# Reading an acidic helical surface: nanobody mutations against arsenate reductase

The target is arsenate reductase from a Xanthomonadales bacterium, an enzyme that reduces arsenate to arsenite; the chain used may be one domain of it.

Target sequence: MLTVYGIKQCDTCRKALKWLEAQGIDHRFHDFRVDGLSADLLQNWLGSPYAGKVVNRRSTTWRQLSDEQRQLEGAELVELLLERPTLIKRPVFTRDEIVAIGFKPAELAEL

The binder is a nanobody, a small single-domain antibody fragment.

Starting nanobody sequence: DVQLQASGGGSVQAGGSLRLSCVASQNISDLQYMGWYRQVPGSQRERVALIVNEEIAYAGSVEGRFTISRDNAKNSIYLQMNNLKPEDSAVYYCRAFLGVAYWGQGTQVTVSS

Co-folded model of the target and the binder:
């Protein structure tokens, strides 16, 4: 089962969900703001090969951070992401583990 | 709502020790993180110690002197503060996060020279 993590109001997430439906790909959506976001999940993502892609450094939320906040790691970064989930690059596609971050149809077609 | 009650503050001389306690109204294993924060009048609250599952972080100014711990059976976290300095004087707050942040009432720590 493909799980798509993100924020339902985000245009990129909407495009991804519409594309998956059009392809007939079975999936479920997990909204960070509505369905919650666990510390365990974030710790797993930050410990994975995708760790460098989890934070969206192009987001408005990123630009609002202090220099100290931008350098956080470990537990402190998890704390920040739980409080400010718009920092998380989205959508995140998983099958138990991350298989893709961001909506790129060519990459998703190979799943 | 998560309700938090902090205690254990007081007055000590520099070099002394205090142990703060914070009791939560629900199982702390259900919370996303907990921590200790402090505030000097006229300043923002600053993080002192943080526990997220098995990961712990400390502010640099307290590392090696303060220890955060938890006891799930008592729904509590603690802050053992050793080798206290006058600059550690502040109101100390415990904080929990479950979708939003919850704060305890503060407990005053005063360290005299």
């Amino acid at each position: 089962m493909l799980t798509v993590y993100g924020i339902k109001q985000c245009d990129t997430c909407r495009k991804a969900l519409k594309w998956l439906e059009a392809q007939g790909i079975d999936h479920r959506f997990h909204d960070f703001r509505v369905d919650g976001l666990s510390a365990d999940l974030l710790q797993n993502w930050l410990g994975s090969p995708y760790a460098g892609k989890v934070v969206n450094r192009r987001s408005t939320t990123w630009r609002q951070l202090s220099d100290e906040q931008r350098q956080l790691e470990g537990a402190e970064l998890v704390e920040l992401l739980l409080e400010r989930p718009t920092l998380i690059k989205r959508p995140v596609f998983t099958r138990d583990e991350i298989v893709a971050i961001g909506f790129k149809p060519a990459e998703l077609a190979e799943l | 709502d998560v309700q938090l009650q902090a205690s254990g503050g007081g007055s000590v001389q520099a070099g002394g020790s205090l142990r703060l306690s914070c009791v939560a109204s629900q199982n702390i294993s259900d919370l996303q993180y907990m921590g200790w924060y402090r505030q000097v009048p006229g300043s923002q609250r600053e993080r002192v110690a943080l526990i997220v599952n098995e990961e712990i972080a400390y502010a640099g100014s307290v590392e090696g002197r303060f220890t955060i711990s938890r006891d799930n059976a008592k729904n509590s976290i603690y802050l053992q503060m050793n080798n206290l300095k006058p600059e550690d004087s502040a109101v100390y707050y415990c904080r929990a996060f479950l979708g939003v942040a919850y704060w305890g009432q503060g407990t005053q720590v005063t360290v005299s020279s």

Residues are numbered straight along each chain as shown, not by an antibody scheme. Structures and binding outcomes alike are computed here; nothing has been measured in a laboratory.

The site is mostly helical, with Leu37 in a neighboring loop. Target residues Asp40, Glu76, Glu79 and Glu83 make it strongly acidic, while Ala75, Val78 and Leu82 offer small greasy patches and Gln43 adds a polar group. The starting nanobody meets it with all three CDR loops and two framework residues, Tyr37 and Arg47. In CDR3, Arg95 forms salt bridges with target Glu79 and Glu83.

Each design below changes the current lead, which is replaced only when a design is predicted to do better.

## Tyr33 to Arg, Glu55 to Tyr, Phe97 to Asp

What happens when one mutation is made in each CDR loop: Tyr33 to Arg, Glu55 to Tyr and Phe97 to Asp? The design is predicted to bind much more weakly, so the starting nanobody remains the current lead. There, Tyr33 packs against target Glu79 and Leu82 and hydrogen-bonds to Glu83, Glu55 hydrogen-bonds to the backbone of Ala75, and Phe97 packs on Leu82 and Glu83. The model gives no reliable placement for the replacements. One likely problem is Asp97, which would bring negative charge towards Glu83.

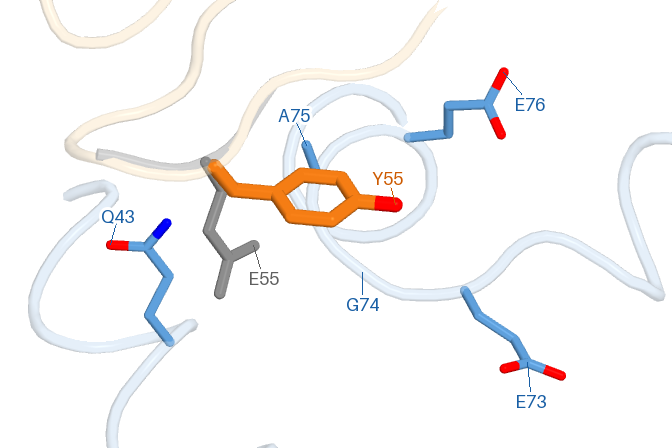
Glu55 to Tyr, with the old side chain gray, the new one orange and target residues including Gln43, Ala75 and Glu76 blue; the variant is laid onto the earlier design's pose. Each close-up shows one of several predicted models, with close polar atoms joined by dashes; the discussion ignores those that don't recur across predictions.

## Gln32 to Tyr, Glu55 to Asn, Ala57 to Gly

Can CDR1 take a larger ring at Gln32 to Tyr while CDR2 is trimmed by Glu55 to Asn and Ala57 to Gly? This design is predicted to bind far more weakly, and the current lead stands. Gln32 had hydrogen-bonded to the backbone of target Leu37 and packed on Leu82; Glu55 had held the backbone of Ala75, and Ala57 had rested on Glu76. Where the new side chains would sit is uncertain, so the loss can't be assigned to any one of them.

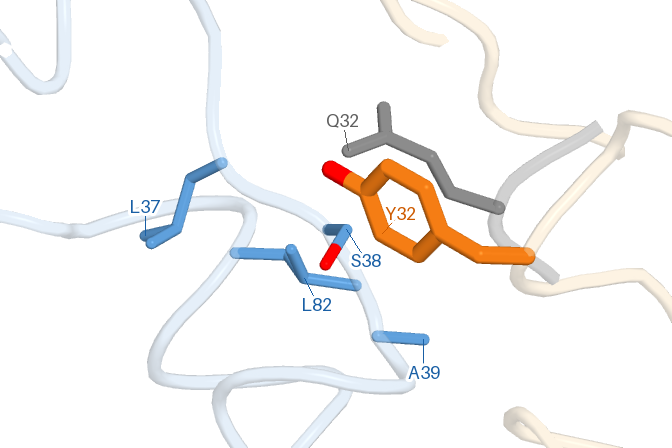
Gln32 to Tyr near target Leu37, Ser38, Ala39 and Leu82, laid onto the earlier design's pose.

## Arg95 to Met, Phe97 to Tyr

Within CDR3, could Arg95 to Met and Phe97 to Tyr do the same job with less charge? The design is predicted to bind more weakly, though the drop is smaller than a collapse, and the current lead is kept. Arg95 had made salt bridges with target Glu79 and Glu83, beside Phe97 packing on Leu82 and Glu83. The new contacts are not resolved with confidence. Methionine carries no charge, so losing the attraction to those glutamates is a plausible cause.

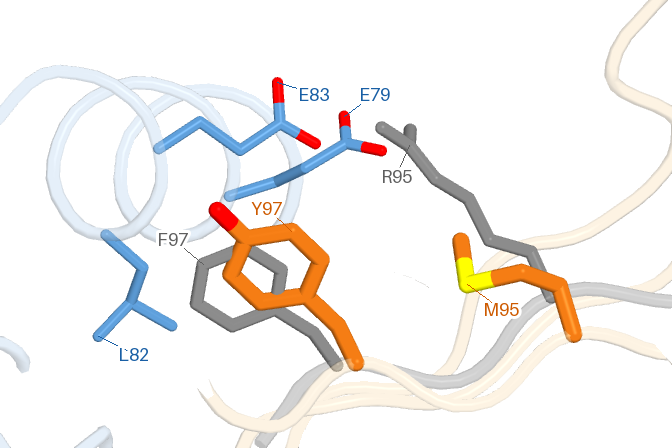
Arg95 to Met and Phe97 to Tyr, with target Glu79, Leu82 and Glu83.

## Asn53 to His, Glu55 to Tyr

What if two polar CDR2 residues become rings, through Asn53 to His and Glu55 to Tyr? The prediction is much weaker binding, and the current lead does not change. Asn53 had hydrogen-bonded to target Asp40 and Gln43 while packing on Gln43, and Glu55 had reached the backbone of Ala75. The model cannot place either ring dependably. Both replacements are bulkier, so crowding is possible, but the contacts do not establish it.

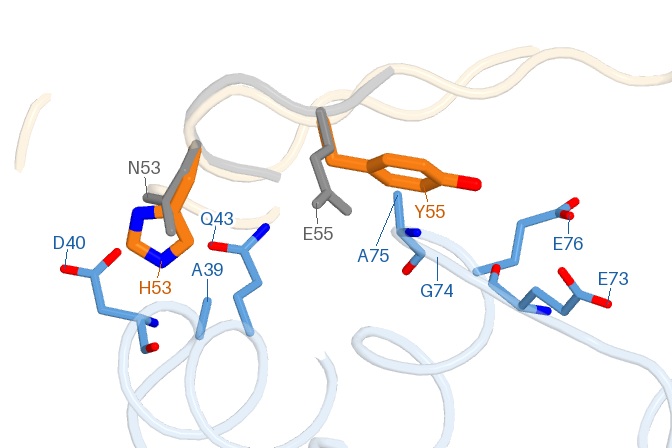
Asn53 to His and Glu55 to Tyr around target Asp40, Gln43 and Ala75, laid onto the earlier design's pose.

## Tyr33 to Leu, Glu55 to Asp, Arg95 to Glu

How does the interface respond to Tyr33 to Leu in CDR1, Glu55 to Asp in CDR2 and Arg95 to Glu in CDR3? It is predicted to bind far more weakly; the current lead holds its place. Tyr33 had combined packing on target Glu79 and Leu82 with a hydrogen bond to Glu83, and Arg95 had bridged Glu79 and Glu83. No trustworthy new contacts emerge. The likeliest culprit is Glu95, since it swaps attraction to those glutamates for repulsion, but the mutations were made together.

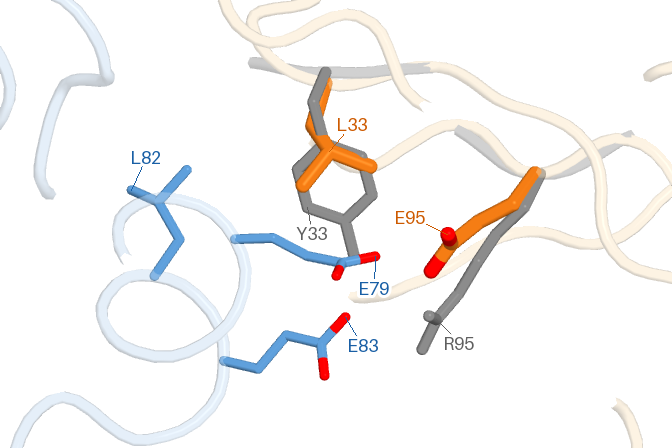
Tyr33 to Leu and Arg95 to Glu facing target Glu79, Leu82 and Glu83, laid onto the earlier design's pose.

## Glu55 to Asp, Phe97 to Arg

Suppose Glu55 to Asp returns, now paired with Phe97 to Arg in CDR3: which way does the balance tip? This design is predicted to bind more tightly and becomes the current lead. Asp55 exchanges the hydrogen bond to the backbone of target Ala75 for one to Gln43. Arg97 keeps the packing on Leu82 and Glu83 that Phe97 had, and adds a hydrogen bond to the backbone of Leu82. A positive side chain plausibly suits a spot beside Glu83, though the share owed to each mutation is unknown.

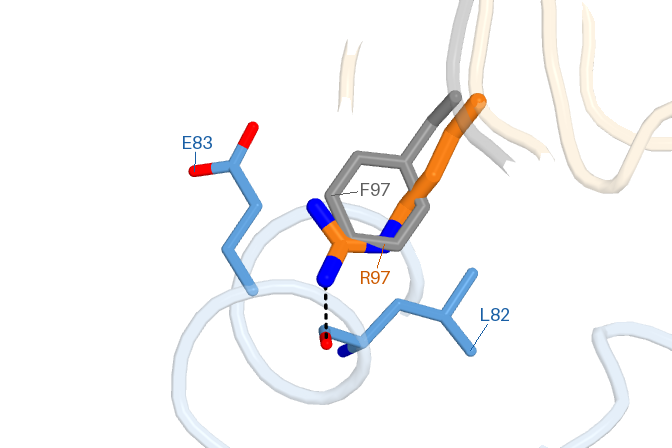
Phe97 to Arg beside target Leu82 and Glu83.

## Tyr33 to Asn, Arg95 to Asn

Can small polar side chains replace larger ones at Tyr33 to Asn and Arg95 to Asn? The design is predicted to bind much more weakly, leaving the current lead in place. Tyr33 had packed on target Glu79 and Leu82 and hydrogen-bonded to Glu83; Arg95 had supplied salt bridges to both glutamates. Neither asparagine has a dependable modelled position. Asparagine is smaller than tyrosine and lacks arginine's charge, which probably leaves this acidic patch poorly matched.

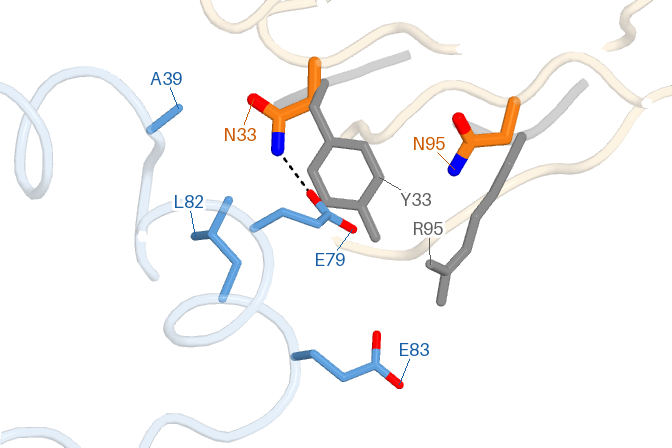
Tyr33 to Asn and Arg95 to Asn, with target Ala39, Glu79, Leu82 and Glu83.

## Leu50 to Asn, Asn53 to Pro

In CDR2, what do Leu50 to Asn and Asn53 to Pro do together? Binding is predicted to be far weaker, and the current lead survives. Leu50 had packed against target Ala75, Glu76 and Glu79, while Asn53 had hydrogen-bonded to Asp40 and Gln43. The model is unsure where the new residues go. Proline's side chain cannot hydrogen-bond, so the polar link at position 53 would be lost; asparagine is also a less greasy partner for Ala75.

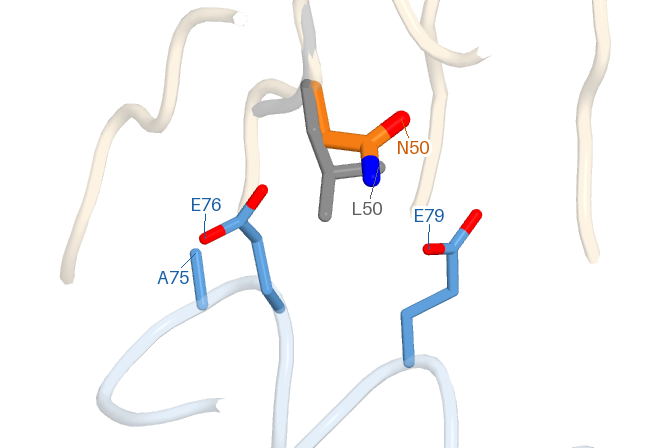
Leu50 to Asn near target Ala75, Glu76 and Glu79, laid onto the earlier design's pose.

## Val52 to Ile, Asp55 to Pro

Does a slightly larger greasy residue help at Val52 to Ile when Asp55 to Pro is made alongside it? This combination is predicted to bind much more weakly, so the current lead is unchanged. Val52 had packed on target Ala75 and Val78, with its own backbone hydrogen-bonding to Gln43, and Asp55 had also hydrogen-bonded to Gln43. The new arrangement is not modelled with confidence. Proline cannot replace the side-chain hydrogen bond of Asp55, one probable part of the loss.

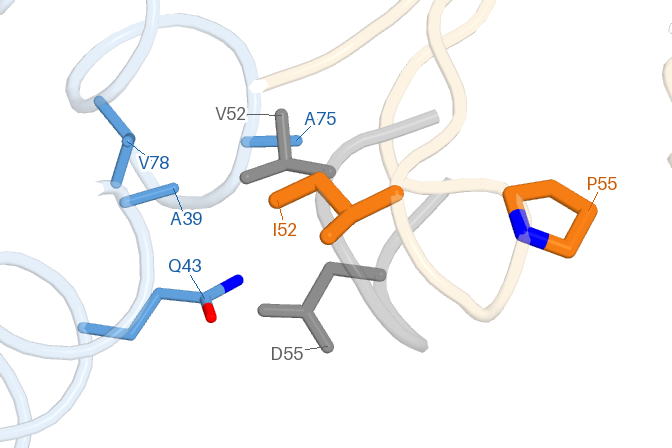
Val52 to Ile and Asp55 to Pro around target Ala39, Gln43, Ala75 and Val78, laid onto the earlier design's pose.

## Leu50 to Lys, Asn53 to Lys

If the target is so acidic, will two lysines in CDR2, Leu50 to Lys and Asn53 to Lys, be welcome? They are predicted to bind far more weakly as a pair, and the current lead remains. Leu50 had packed on target Ala75, Glu76 and Glu79; Asn53 had hydrogen-bonded to Asp40 and Gln43. Neither lysine settles into a clear position. Positive charge alone evidently does not guarantee a gain, and the contacts do not show why.

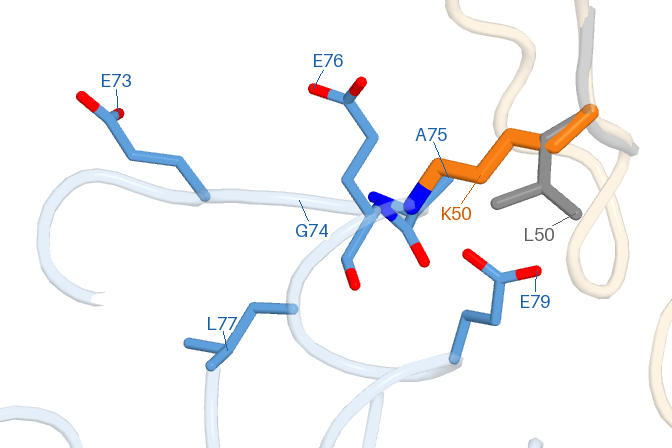
Leu50 to Lys near target Ala75, Glu76 and Glu79, laid onto the earlier design's pose.

## Gln32 to Asp, Arg97 to Phe, Gly99 to Arg

What follows from Gln32 to Asp in CDR1, with Arg97 to Phe and Gly99 to Arg in CDR3? The design is predicted to bind more tightly and takes over as the current lead. Asp32 gives up the backbone hydrogen bond at target Leu37 for one at Ala39, and packs on Ser38, Ala39 and Leu82. Phe97 retains packing on Leu82 and Glu83 but loses arginine's hydrogen bond. Arg99, where glycine had no steady contact, hydrogen-bonds to the backbone of Val34 and Asp35. These added contacts may outweigh the one lost at position 97.

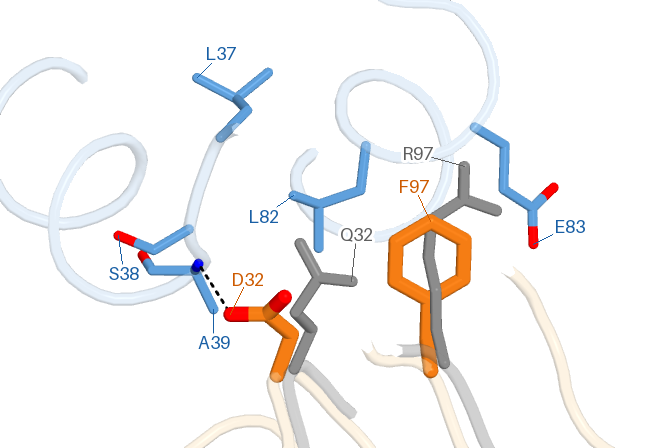
Gln32 to Asp and Arg97 to Phe, with target Leu37, Ser38, Ala39, Leu82 and Glu83.

## Tyr33 to Phe, Phe97 to Leu, Arg99 to Pro

How much depends on finer features, tested by Tyr33 to Phe, Phe97 to Leu and Arg99 to Pro? A great deal, it seems: the design is predicted to bind much more weakly, and the current lead stays. Phe33 still packs on target Glu79 and Leu82 but, without tyrosine's hydroxyl, loses the hydrogen bond to Glu83. Leu97 and Pro99 make no steady contact, and the unchanged Arg95 loses its salt bridge with Glu79. A few gains nearby, such as Tyr37 packing on Glu79, do not compensate.

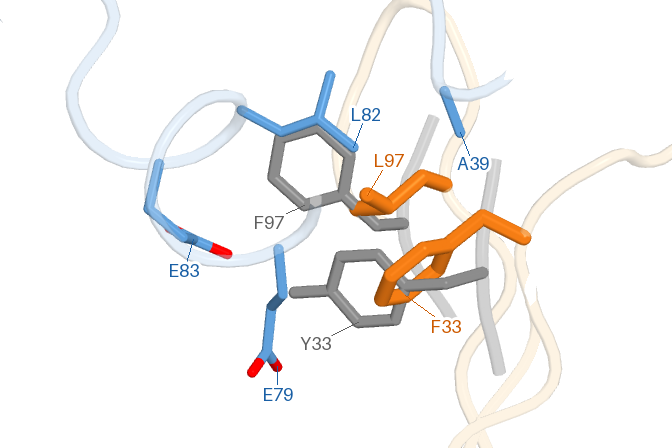
Tyr33 to Phe and Phe97 to Leu, with target Ala39, Glu79, Leu82 and Glu83.

## Leu31 to Phe, Phe97 to Arg

Is arginine still useful at position 97, when Phe97 to Arg is joined by Leu31 to Phe in CDR1? This design is predicted to bind more tightly and becomes the current lead. Arg97 keeps packing on target Leu82, forms a salt bridge with Glu83 and hydrogen-bonds to the backbone of Leu37. Opposite charges offer a reasonable explanation. Residue 31 has no steady target contact before or after, so any contribution from Phe31 is unexplained. Arg99 loses its hydrogen bond to the backbone of Asp35.

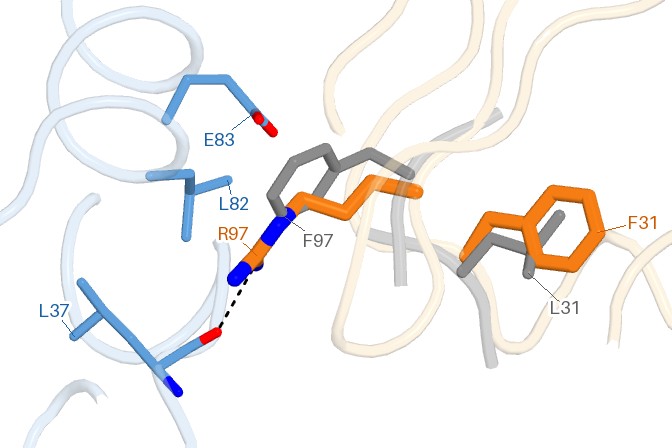
Leu31 to Phe and Phe97 to Arg near target Leu37, Leu82 and Glu83.

## Val52 to Leu, Asn53 to Arg

Can CDR2 gain both greasy and charged contacts from Val52 to Leu and Asn53 to Arg? The pair is predicted to bind more tightly, giving a new current lead. Leu52 keeps the packing on target Gln43, Ala75 and Val78 and extends it to Ala39 and Glu79, although the hydrogen bond from the residue's backbone to Gln43 disappears. Arg53 replaces asparagine's hydrogen bonds with a salt bridge to Asp40 and packs on Ala39 and Gln43. Greater greasy reach and a matched charge probably both matter, but their shares are not separated.

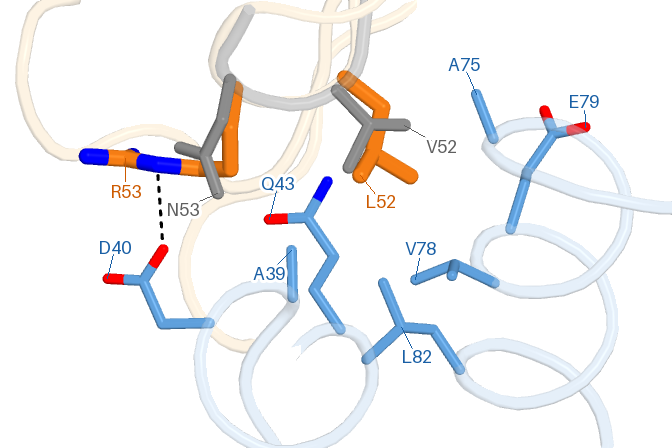
Val52 to Leu and Asn53 to Arg, with target Ala39, Asp40, Gln43, Ala75, Val78 and Glu79.

## Leu52 to Ile, Asp55 to Glu

How sensitive is CDR2 to near relatives, Leu52 to Ile and Asp55 to Glu? Very, according to the model: the design is predicted to bind far more weakly, and the current lead is retained. Ile52 still packs on target Ala75, Val78 and Glu79 but no longer on Ala39 or Gln43. Glu55 leaves Gln43 for the backbone of Ala75, and Arg53 loses its packing on Ala39. Isoleucine is as greasy as leucine, so side-chain shape may be what counts at position 52.

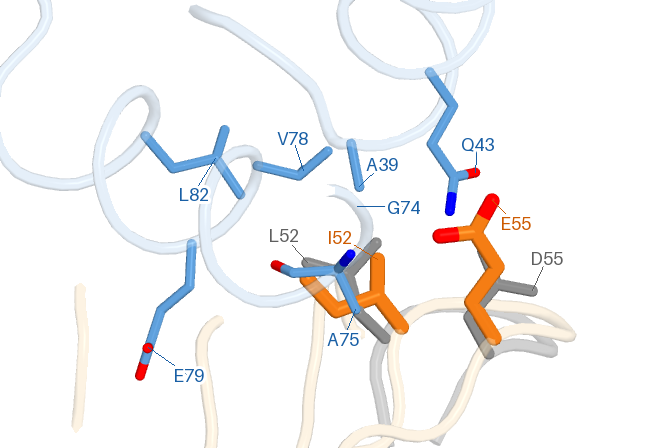
Leu52 to Ile and Asp55 to Glu around target Ala39, Gln43, Ala75, Val78 and Glu79.

## Arg53 to Asn, Arg97 to Tyr

Are the arginines replaceable, through Arg53 to Asn in CDR2 and Arg97 to Tyr in CDR3? Together the mutations are predicted to bind much more weakly, and the current lead is not displaced. Asn53 recovers hydrogen bonds to target Asp40 and Gln43, and Tyr97 keeps a hydrogen bond to the backbone of Leu82 while packing on Leu82 and Glu83. What vanishes are the salt bridges to Asp40 and Glu83, a likely cost on so acidic a surface.

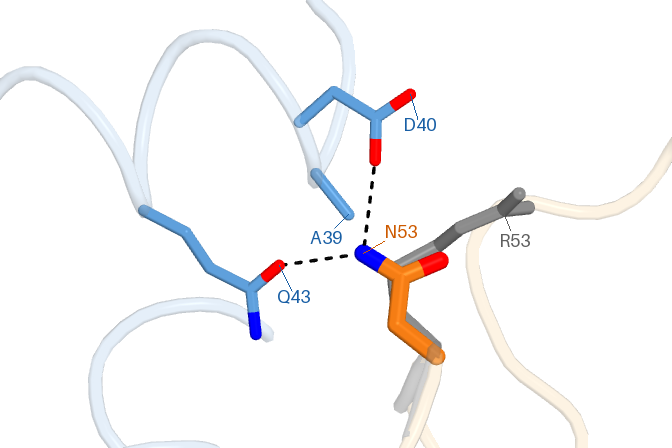
Arg53 to Asn, with target Ala39, Asp40 and Gln43.

## Ala57 to Met, Arg95 to Tyr

Can bulk at Ala57 to Met and an aromatic ring at Arg95 to Tyr improve the edges of the interface? The design is predicted to bind far more weakly, so the current lead stands. Ala57 had packed on target Glu76, and Arg95 had formed salt bridges with Glu79 and Glu83. The replacements have no dependable placement. Tyrosine lacks arginine's positive charge, which plausibly accounts for part of the loss.

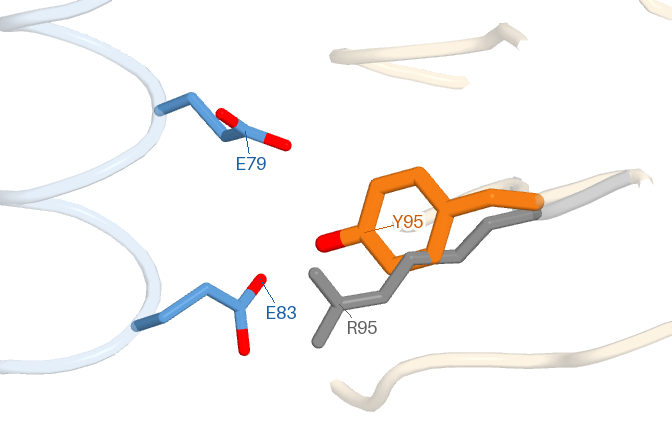
Arg95 to Tyr beside target Glu79 and Glu83, laid onto the earlier design's pose.

## The design at the end

The overall best is the design that introduced Leu52 and Arg53. It is predicted to bind far more tightly than the starting nanobody, and its modelled interface is confident.

Final nanobody sequence: DVQLQASGGGSVQAGGSLRLSCVASQNISDFDYMGWYRQVPGSQRERVALILREDIAYAGSVEGRFTISRDNAKNSIYLQMNNLKPEDSAVYYCRARLRVAYWGQGTQVTVSS

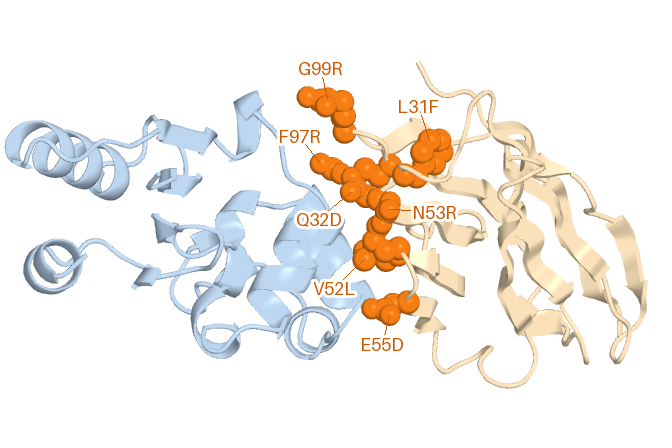
The whole final complex, with the target pale blue, the nanobody pale orange and the side chains that differ from the start shown as orange spheres.

## What this target wants from a binder

The predictions favor positive charge placed precisely against the target's acids. Arg95 faces Glu79 and Glu83, Arg47 faces Glu76 and Glu79, Arg53 faces Asp40, and Arg97 faces Glu83. Every design that replaced Arg95 is predicted to be weaker, always alongside another mutation. Position 97 is less strict: both Phe and Arg appear in improved designs, while Asp, Leu and Tyr appear only in weaker ones.

Greasy contacts matter between the charges. Leu50 and Leu52 cover Ala75 and its neighbors, and Ile at position 52 appears only in weaker designs. Tyr33 offers both a ring to pack and a hydrogen bond to Glu83; no replacement tried there accompanies a gain. In the final design, Asp32 works near Ser38 and Ala39, and Asp55 pairs with Gln43, so a well-placed acid can be useful even here.

The predictions advise against acids facing Glu79 or Glu83, against giving up the arginines, and against bulky or proline replacements at position 55. They also caution against adding positive charge without regard to position, since the lysine pair at 50 and 53 is predicted to do badly. Most mutations were tested in groups, so these are preferences to test one at a time, not settled rules.